# Nanobody substitutions against a bacterial histidine kinase

The target is a bacterial histidine kinase, possibly represented here by a single domain. The binder is a 112-residue nanobody (VHH).

Target sequence: MSDFSGRNPAIILVEDEPDILIILHRLMRDLTGGYDIITVNSGADALAQIALRRVPLVITDYNMPGMNGLQLAAAIKETSPDTSVVMITAYATPELEKRAREQRIDYYLPKPFPLDRLEQIVRDVLRK

Starting binder sequence: EVQLVESGGGLVQAGGSLRLSCVASGIIIDTRYMAWYRQPPGNERDWVATIWYEIIEYADSVKGRFTVSRDNAKNTLYLQMNSLEPEDTATYYCWDGPSRIWGQGTLVTVSS

Residues are numbered sequentially along each chain, without an antibody numbering scheme. The site lies mainly on two helical stretches of the target, one from Ala44 to Leu52 and the other from Gln71 to Thr79. Loop residues Phe4, Arg7, Gly66, Met67 and Ser80 complete it.

None of these binders has been made or assayed, so every structure and binding effect is a prediction. Each mutant is built on and compared with the incumbent, the best design so far, which at first is the starting binder.

## Mutant 1: Trp95Asn

If Trp95Asn is made, the binder is predicted to bind the target far worse. In the incumbent, this CDR3 tryptophan rests against target Ala51. The mutant has no reliable pose, so its contacts cannot be read. A small polar amide is probably a poor substitute for a broad ring covering an alanine methyl group. Trp95 stays.

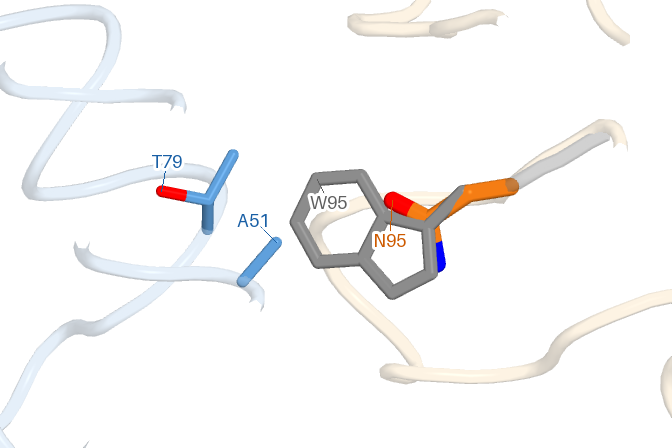
Trp95Asn on the incumbent's pose near target Ala51 and Thr79, with the old side chain gray, the new one orange and target residues blue. Each close-up shows one of several predicted models, with close polar atoms joined by dashes; the discussion ignores those that don't recur across predictions.

## Mutant 2: Trp52Tyr, Gly97Asp, Pro98Glu, Arg100Ser

Following Trp52Tyr, Gly97Asp, Pro98Glu and Arg100Ser, predicted binding is greatly reduced. The incumbent's Trp52, in CDR2, lies across target Met67, Gln71, Ala74 and Ala75 and hydrogen-bonds to Glu78. In CDR3, Gly97 grazes target Glu78 and Thr79, Pro98 leans on Glu78, and Arg100 hydrogen-bonds to the backbone of Ile50 and Thr79.

No dependable complex emerges. Shrinking two contact residues and placing two acids near target Glu78 could each hurt, but their effects cannot be separated here. All four are dropped.

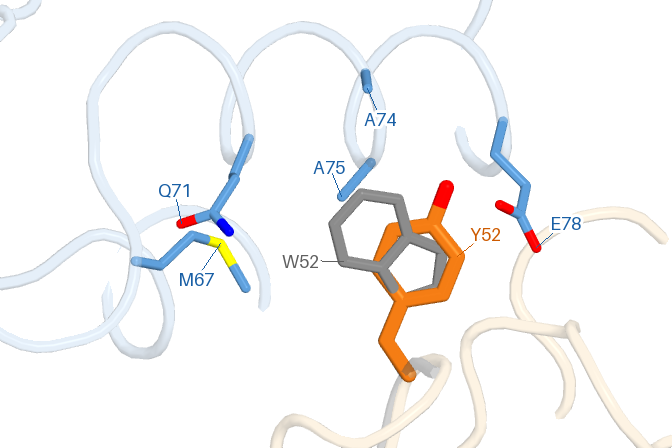
Trp52Tyr on the incumbent's pose, with target Met67, Gln71, Ala74, Ala75 and Glu78.

## Mutant 3: Tyr33Gly

Against the target, Tyr33Gly makes for a far worse binder in the prediction. Tyr33, in CDR1, sits against target Leu47 and Thr79 and forms a backbone hydrogen bond with Glu78. With glycine, the binder cannot be placed reliably. Removing the ring likely leaves a gap where it bridged the two helices, and may also loosen the loop. Tyr33 is retained.

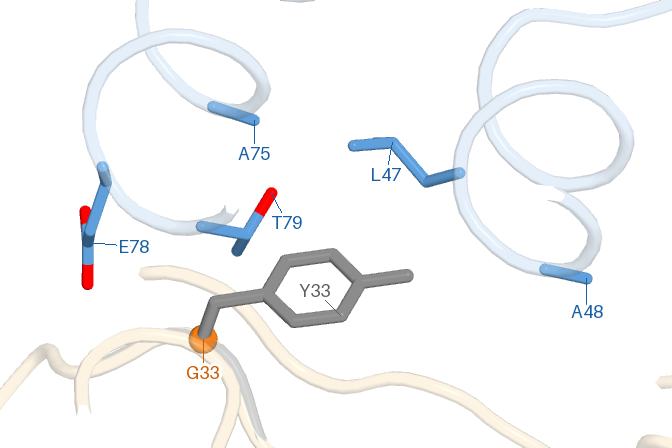
Tyr33Gly on the incumbent's pose, with target Leu47, Ala48, Ala75, Glu78 and Thr79.

## Mutant 4: Arg100Asn

Arg100Asn makes predicted binding much weaker. The incumbent's arginine hydrogen-bonds to the backbone of target Ile50 and Thr79, while the mutant yields no trustworthy arrangement. Asparagine can donate hydrogen bonds, but it is neutral and probably too short to reach both carbonyls. The incumbent stands.

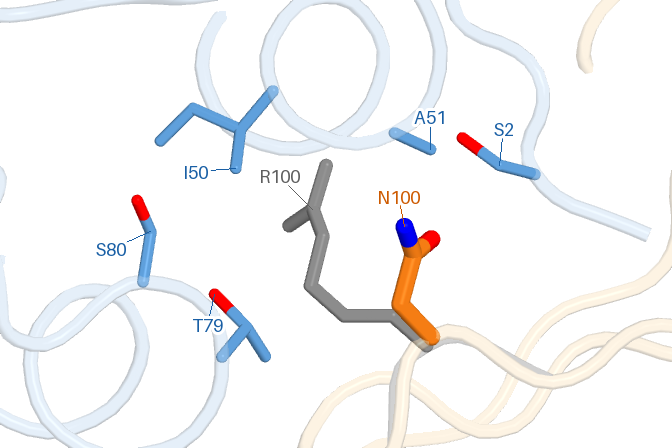
Arg100Asn on the incumbent's pose, with target Ile50, Ala51, Thr79 and Ser80.

## Mutant 5: Arg100Lys

Put simply, Arg100Lys is expected to make this binder stick to the target far less tightly. Lysine keeps the positive charge and much of the length, yet the pose is again unresolved. Charge alone therefore seems insufficient. Arginine's flat guanidinium group spreads its donors widely, which may let it span target Ile50 and Thr79 where a single ammonium group cannot. Arg100 stays.

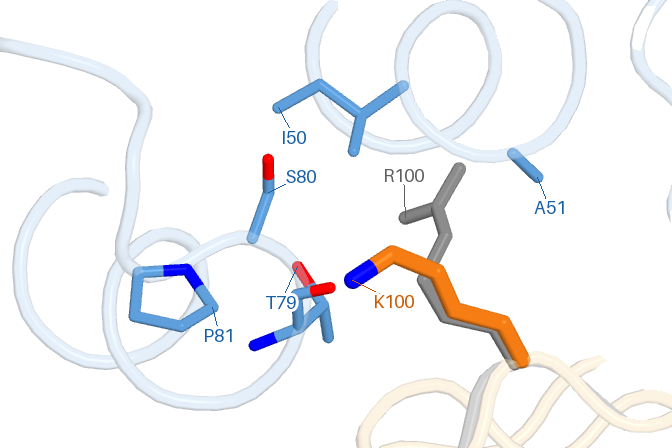
Arg100Lys on the incumbent's pose, with target Ile50, Ala51, Thr79, Ser80 and Pro81.

## Mutant 6: Asp30Ser

Logged Asp30Ser. Predicted affinity for the target: improved. Neither residue at this CDR1 position makes a lasting target contact, although nearby binder Tyr33 now also touches target Ala75. The effect may be indirect, through a shift in the loop or the removal of negative charge, and the contacts do not settle which. This mutant becomes the incumbent, carrying Ser30 forward.

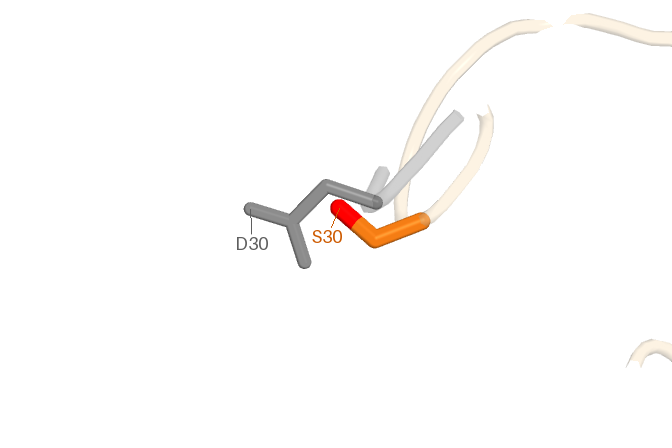
Asp30Ser, with no target residue close enough to be drawn.

## Mutant 7: Arg32Lys, Glu57Gln, Gly97Lys, Arg100Leu

If Arg32Lys, Glu57Gln, Gly97Lys and Arg100Leu are made, the binder is expected to bind far worse. Beforehand, binder Arg32 brushes target Glu78, Glu57 rests on Ala44, Gly97 lies just beside Glu78 and Thr79, and Arg100 makes its backbone hydrogen bonds. Afterward there is no credible pose.

A leucine side chain cannot make those bonds. Given mutants 4 and 5, losing Arg100 could suffice, though the other substitutions may contribute. None is kept.

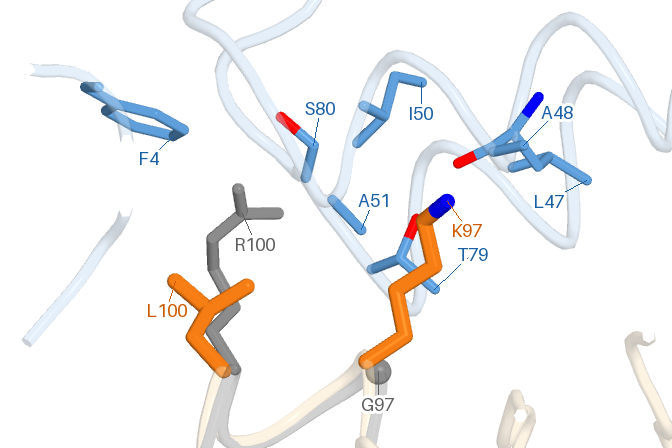
Arg100Leu and Gly97Lys on the incumbent's pose, with target Leu47, Ile50, Ala51, Thr79 and Ser80.

## Mutant 8: Gly97Ile

Following Gly97Ile, modelled binding is sharply reduced. The glycine only skims target Glu78 and Thr79, but with isoleucine the complex cannot be modelled with confidence. There may be no room for a branched side chain, or CDR3 may need a backbone shape that glycine adopts most easily. A residue with little contact can still matter, and Gly97 remains.

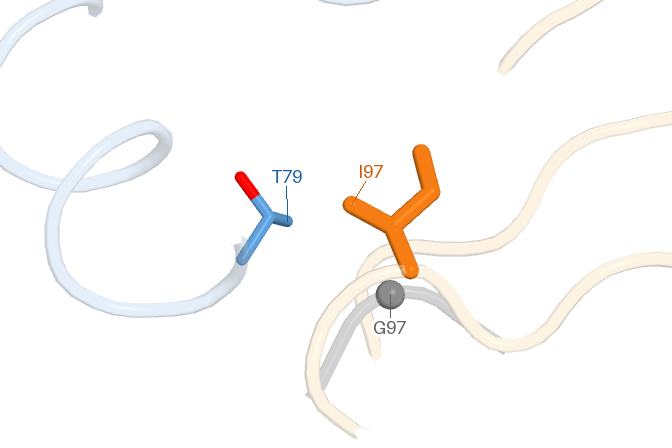
Gly97Ile on the incumbent's pose, next to target Thr79.

## Mutant 9: Arg32Ser, Ile55Asp, Gly97Ser, Pro98Glu

Against the target, Arg32Ser, Ile55Asp, Gly97Ser and Pro98Glu together make for a much worse predicted binder. In the incumbent, Arg32, Gly97 and Pro98 all lie by target Glu78, and Ile55 lightly touches Met67 and Gln71. The mutant has no convincing placement.

The set removes a positive charge and adds a negative one near target Glu78, puts an acid by Met67, and replaces the glycine. Any of these might be responsible, and the incumbent is unchanged.

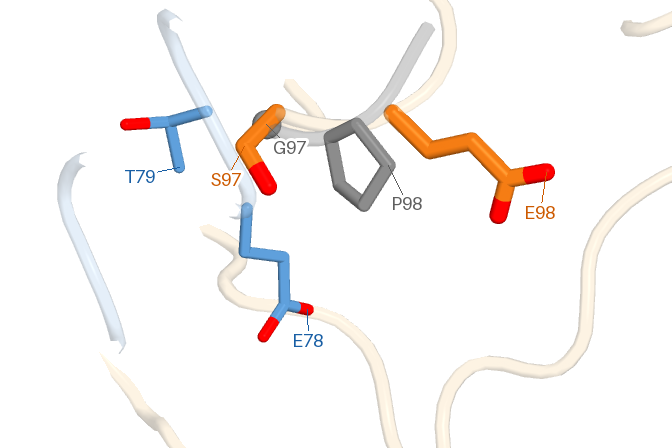
Gly97Ser and Pro98Glu on the incumbent's pose, with target Glu78 and Thr79.

## Mutant 10: Gly97Asp

Gly97Asp makes computed binding far weaker. Glycine's light contact with target Glu78 and Thr79 gives way to an undetermined pose, so this substitution is damaging even without its companions from mutant 2. Repulsion from Glu78 may play a part, but uncharged isoleucine fares badly too. Limited space or backbone geometry would explain both. Gly97 stays.

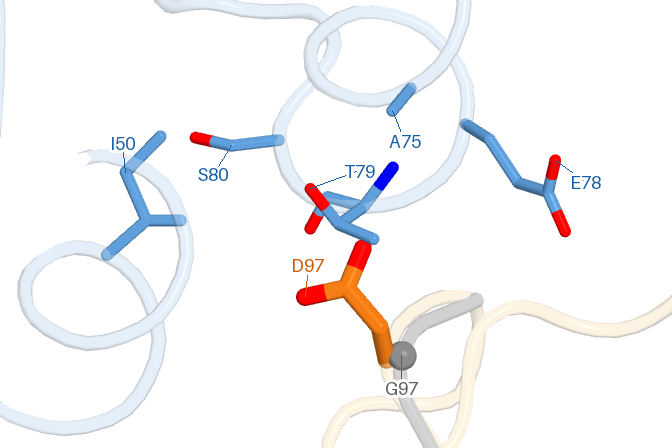
Gly97Asp on the incumbent's pose, with target Ile50, Ala75, Glu78, Thr79 and Ser80.

## Mutant 11: Glu57Tyr

Put simply, Glu57Tyr is predicted to make this binder stick to the target much more tightly. The CDR2 glutamate contacts only target Ala44, whereas tyrosine keeps that contact and also reaches Met67. Aromatic rings pair well with methionine, and covering both nonpolar residues plausibly accounts for the gain. The new incumbent carries Ser30 and Tyr57.

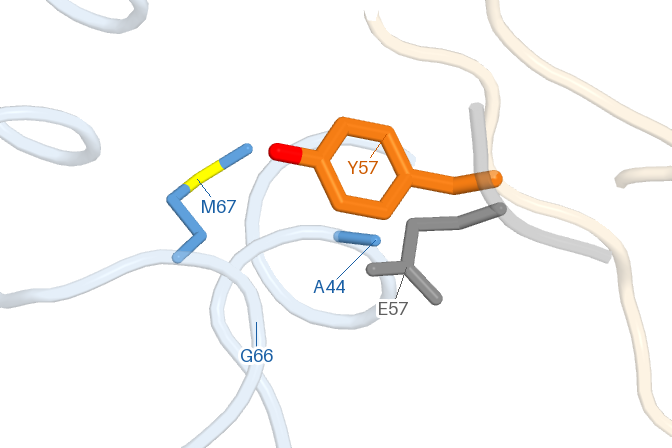
Glu57Tyr, with target Ala44, Gly66 and Met67.

## Mutant 12: Glu54Asp

Logged Glu54Asp. Predicted affinity for the target: about the same. This CDR2 position has no persistent target contact with either acid. Shortening the side chain while keeping its charge appears to change little that the target encounters. The incumbent keeps Glu54.

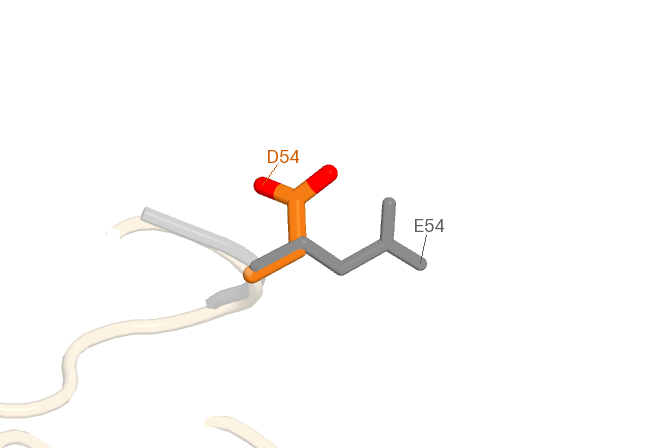
Glu54Asp, with no target residue near enough to appear.

## Mutant 13: Tyr57Asp

If Tyr57Asp is made, the binder is predicted to bind worse. Aspartate still touches target Ala44 but loses the tyrosine's contact with Met67. This mirrors mutant 11 and supports the idea that a ring covers the nonpolar patch better than an acid does. Tyr57 stays in the incumbent.

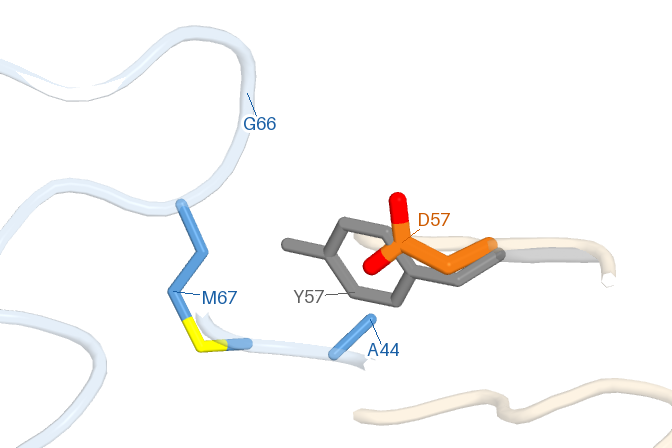
Tyr57Asp, with target Ala44, Gly66 and Met67.

## Mutant 14: Arg100Gln

Following Arg100Gln, expected binding is greatly reduced. The incumbent's hydrogen bonds to the backbone of target Ile50 and Thr79 have no readable counterpart, because the mutant's position is uncertain. Glutamine is longer than asparagine but does not rescue the pose. The site seems to need arginine's reach, charge and multiple donors together, and Arg100 is kept.

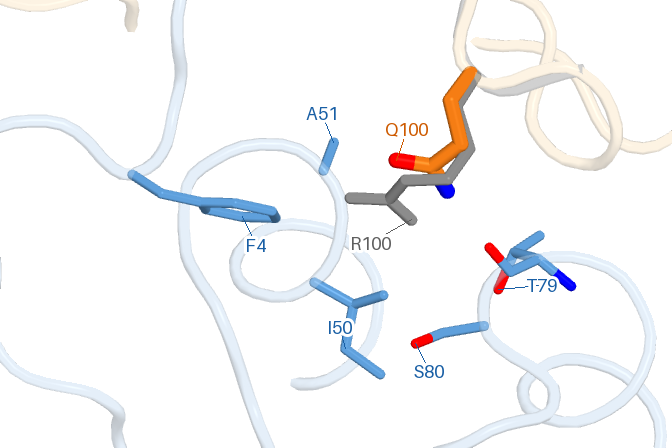
Arg100Gln on the incumbent's pose, with target Phe4, Ile50, Ala51, Thr79 and Ser80.

## Mutant 15: Pro98Lys

Against the target, Pro98Lys makes for a worse binder in the model. Lysine lies against target Glu78 as proline did, and binder Trp52 also gains packing against that residue. Despite the opposite charges, no salt bridge appears. Giving up proline's rigidity without gaining an ion pair may be the cost, though the contacts alone do not explain the decline. Lysine is not adopted.

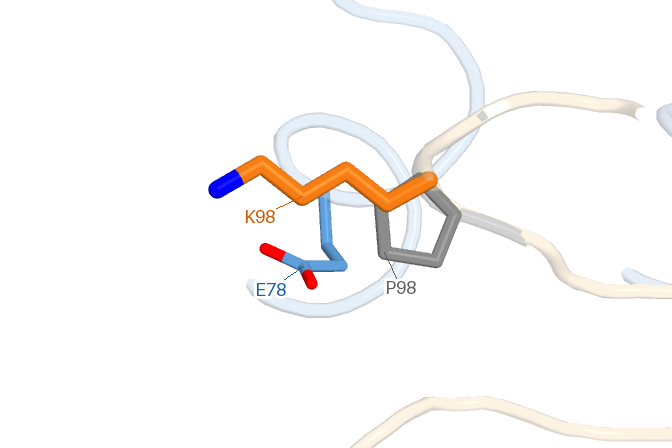
Pro98Lys, next to target Glu78.

## Mutant 16: Arg32Glu, Trp95Asp, Gly97Ser, Arg100Phe

Combining Arg32Glu, Trp95Asp, Gly97Ser and Arg100Phe makes predicted binding weaker. In the incumbent, Arg32 and Gly97 graze target Glu78, Trp95 covers Ala51 and Thr79, and Arg100 bonds to the backbone of Ile50 and Thr79.

The mutant adopts a different pose on another patch. Binder Glu32 forms a salt bridge with target Arg117. Binder Asp95 pairs with target Arg101 but sits close to the like-charged target Glu97, which binder Ser97 also touches. Binder Phe100 nestles among target Glu97, Ala100, Arg101 and Ile105 through Tyr108. These contacts apparently do not repay the loss of the original interface, and the set is discarded.

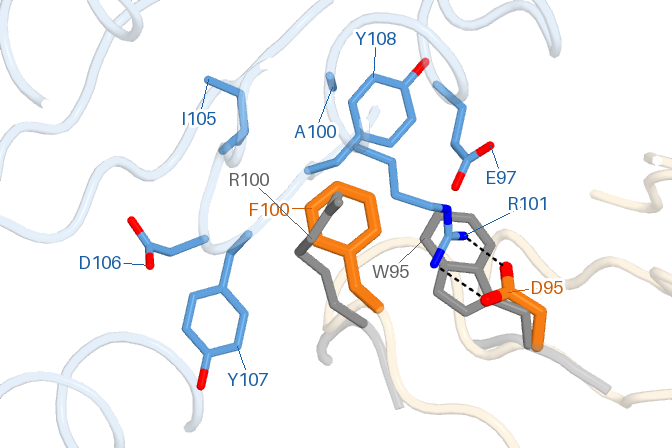
Arg100Phe and Trp95Asp, with the earlier binder laid onto the mutant's pose, beside target Glu97, Ala100, Arg101 and Ile105 through Tyr108.

## Mutant 17: Thr31Lys, Arg32His, Tyr53Lys, Tyr57Glu

Put simply, Thr31Lys, Arg32His, Tyr53Lys and Tyr57Glu are expected to make this binder stick far less tightly. The incumbent's Thr31 and Tyr53 have no stable target contact, Arg32 brushes target Glu78, and Tyr57 covers Ala44 and Met67. The mutant lacks a reliable pose.

Losing the ring at position 57 probably costs something, but earlier designs hold their pose with glutamate there, so the other substitutions likely contribute. None carries forward.

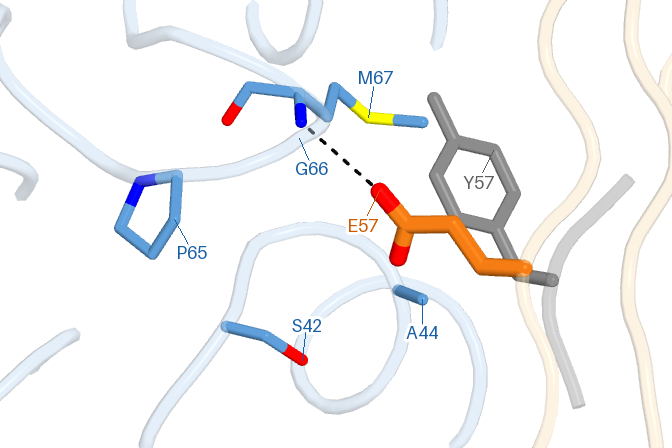
Tyr57Glu, with target Ser42, Ala44, Pro65, Gly66 and Met67.

## Mutant 18: Thr31Ser, Tyr53Lys, Tyr57Glu, Pro98Arg

Logged Thr31Ser, Tyr53Lys, Tyr57Glu and Pro98Arg. Predicted affinity for the target: improved. Binder positions 31 and 53 have no sustained target contact before or after. Glu57 keeps target Ala44 but gives up Met67. Arg98 retains proline's packing against target Glu78 and adds the salt bridge that lysine did not form.

That ion pair is a plausible source of the gain, but no mutant tests Pro98Arg alone. Mutant 17 shares Tyr53Lys and Tyr57Glu, so its opposite result points to the differences at positions 31, 32 and 98. All four substitutions enter the new incumbent.

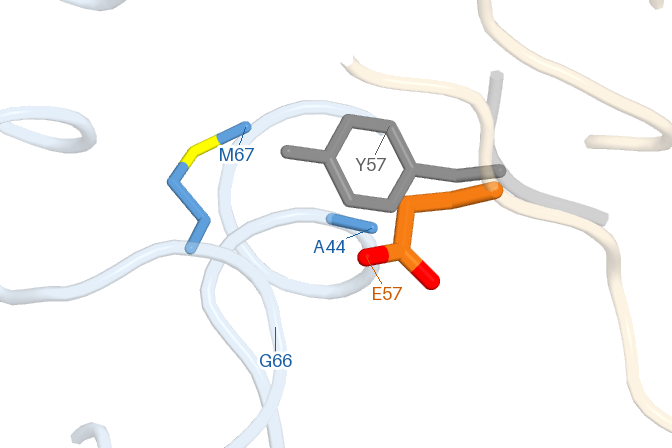
Tyr57Glu, with target Ala44, Gly66 and Met67.

## The best design and what the target wants

Mutant 18 is the best design overall, with a confidently modelled interface and far better predicted binding than the start. It carries Asp30Ser, Thr31Ser, Tyr53Lys and Pro98Arg, while position 57 has returned to glutamate.

Final binder sequence: EVQLVESGGGLVQAGGSLRLSCVASGIIISSRYMAWYRQPPGNERDWVATIWKEIIEYADSVKGRFTVSRDNAKNTLYLQMNSLEPEDTATYYCWDGRSRIWGQGTLVTVSS

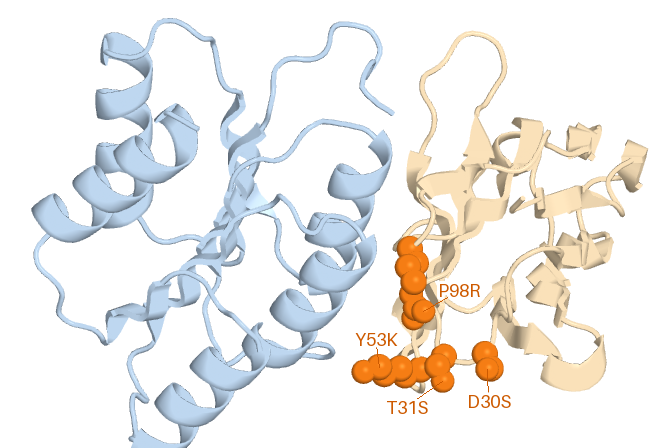
The whole final complex, with the target pale blue, the binder pale orange and side chains that differ from the start as orange spheres.

The predictions favor aromatic side chains over the target's alanine-rich helices. Binder Tyr33 covers target Leu47, Ala75 and Thr79, and Trp95 covers Ala51 and Thr79; replacing either with a small residue is predicted to be very costly. Binder Trp52 spans target Gln71, Ala74 and Ala75 and hydrogen-bonds to Glu78, though it is never varied alone.

The binder's framework, unchanged throughout, extends this surface. Tyr37, Arg45, Trp47 and Trp102 collectively cover target Ala44, Ala48, Ala51 and Leu52. Binder Tyr37 also hydrogen-bonds to the backbone of target Ala48, and binder Glu44 pairs with target Arg7.

In CDR3, the predictions favor arginine at position 100 for the backbone of target Ile50 and Thr79, and glycine at position 97. Arginine at position 98 suits target Glu78, with the caveat that it arrives in a group. Elsewhere, serine is preferred to aspartate at binder position 30. Tyrosine outperforms either acid at position 57 in single substitutions, but is untested alongside Arg98; in the final design, binder Ile55 contacts target Met67.

The predictions argue against stripping the rings from positions 33 and 95, adding a side chain at 97, or treating lysine as interchangeable with arginine at 100.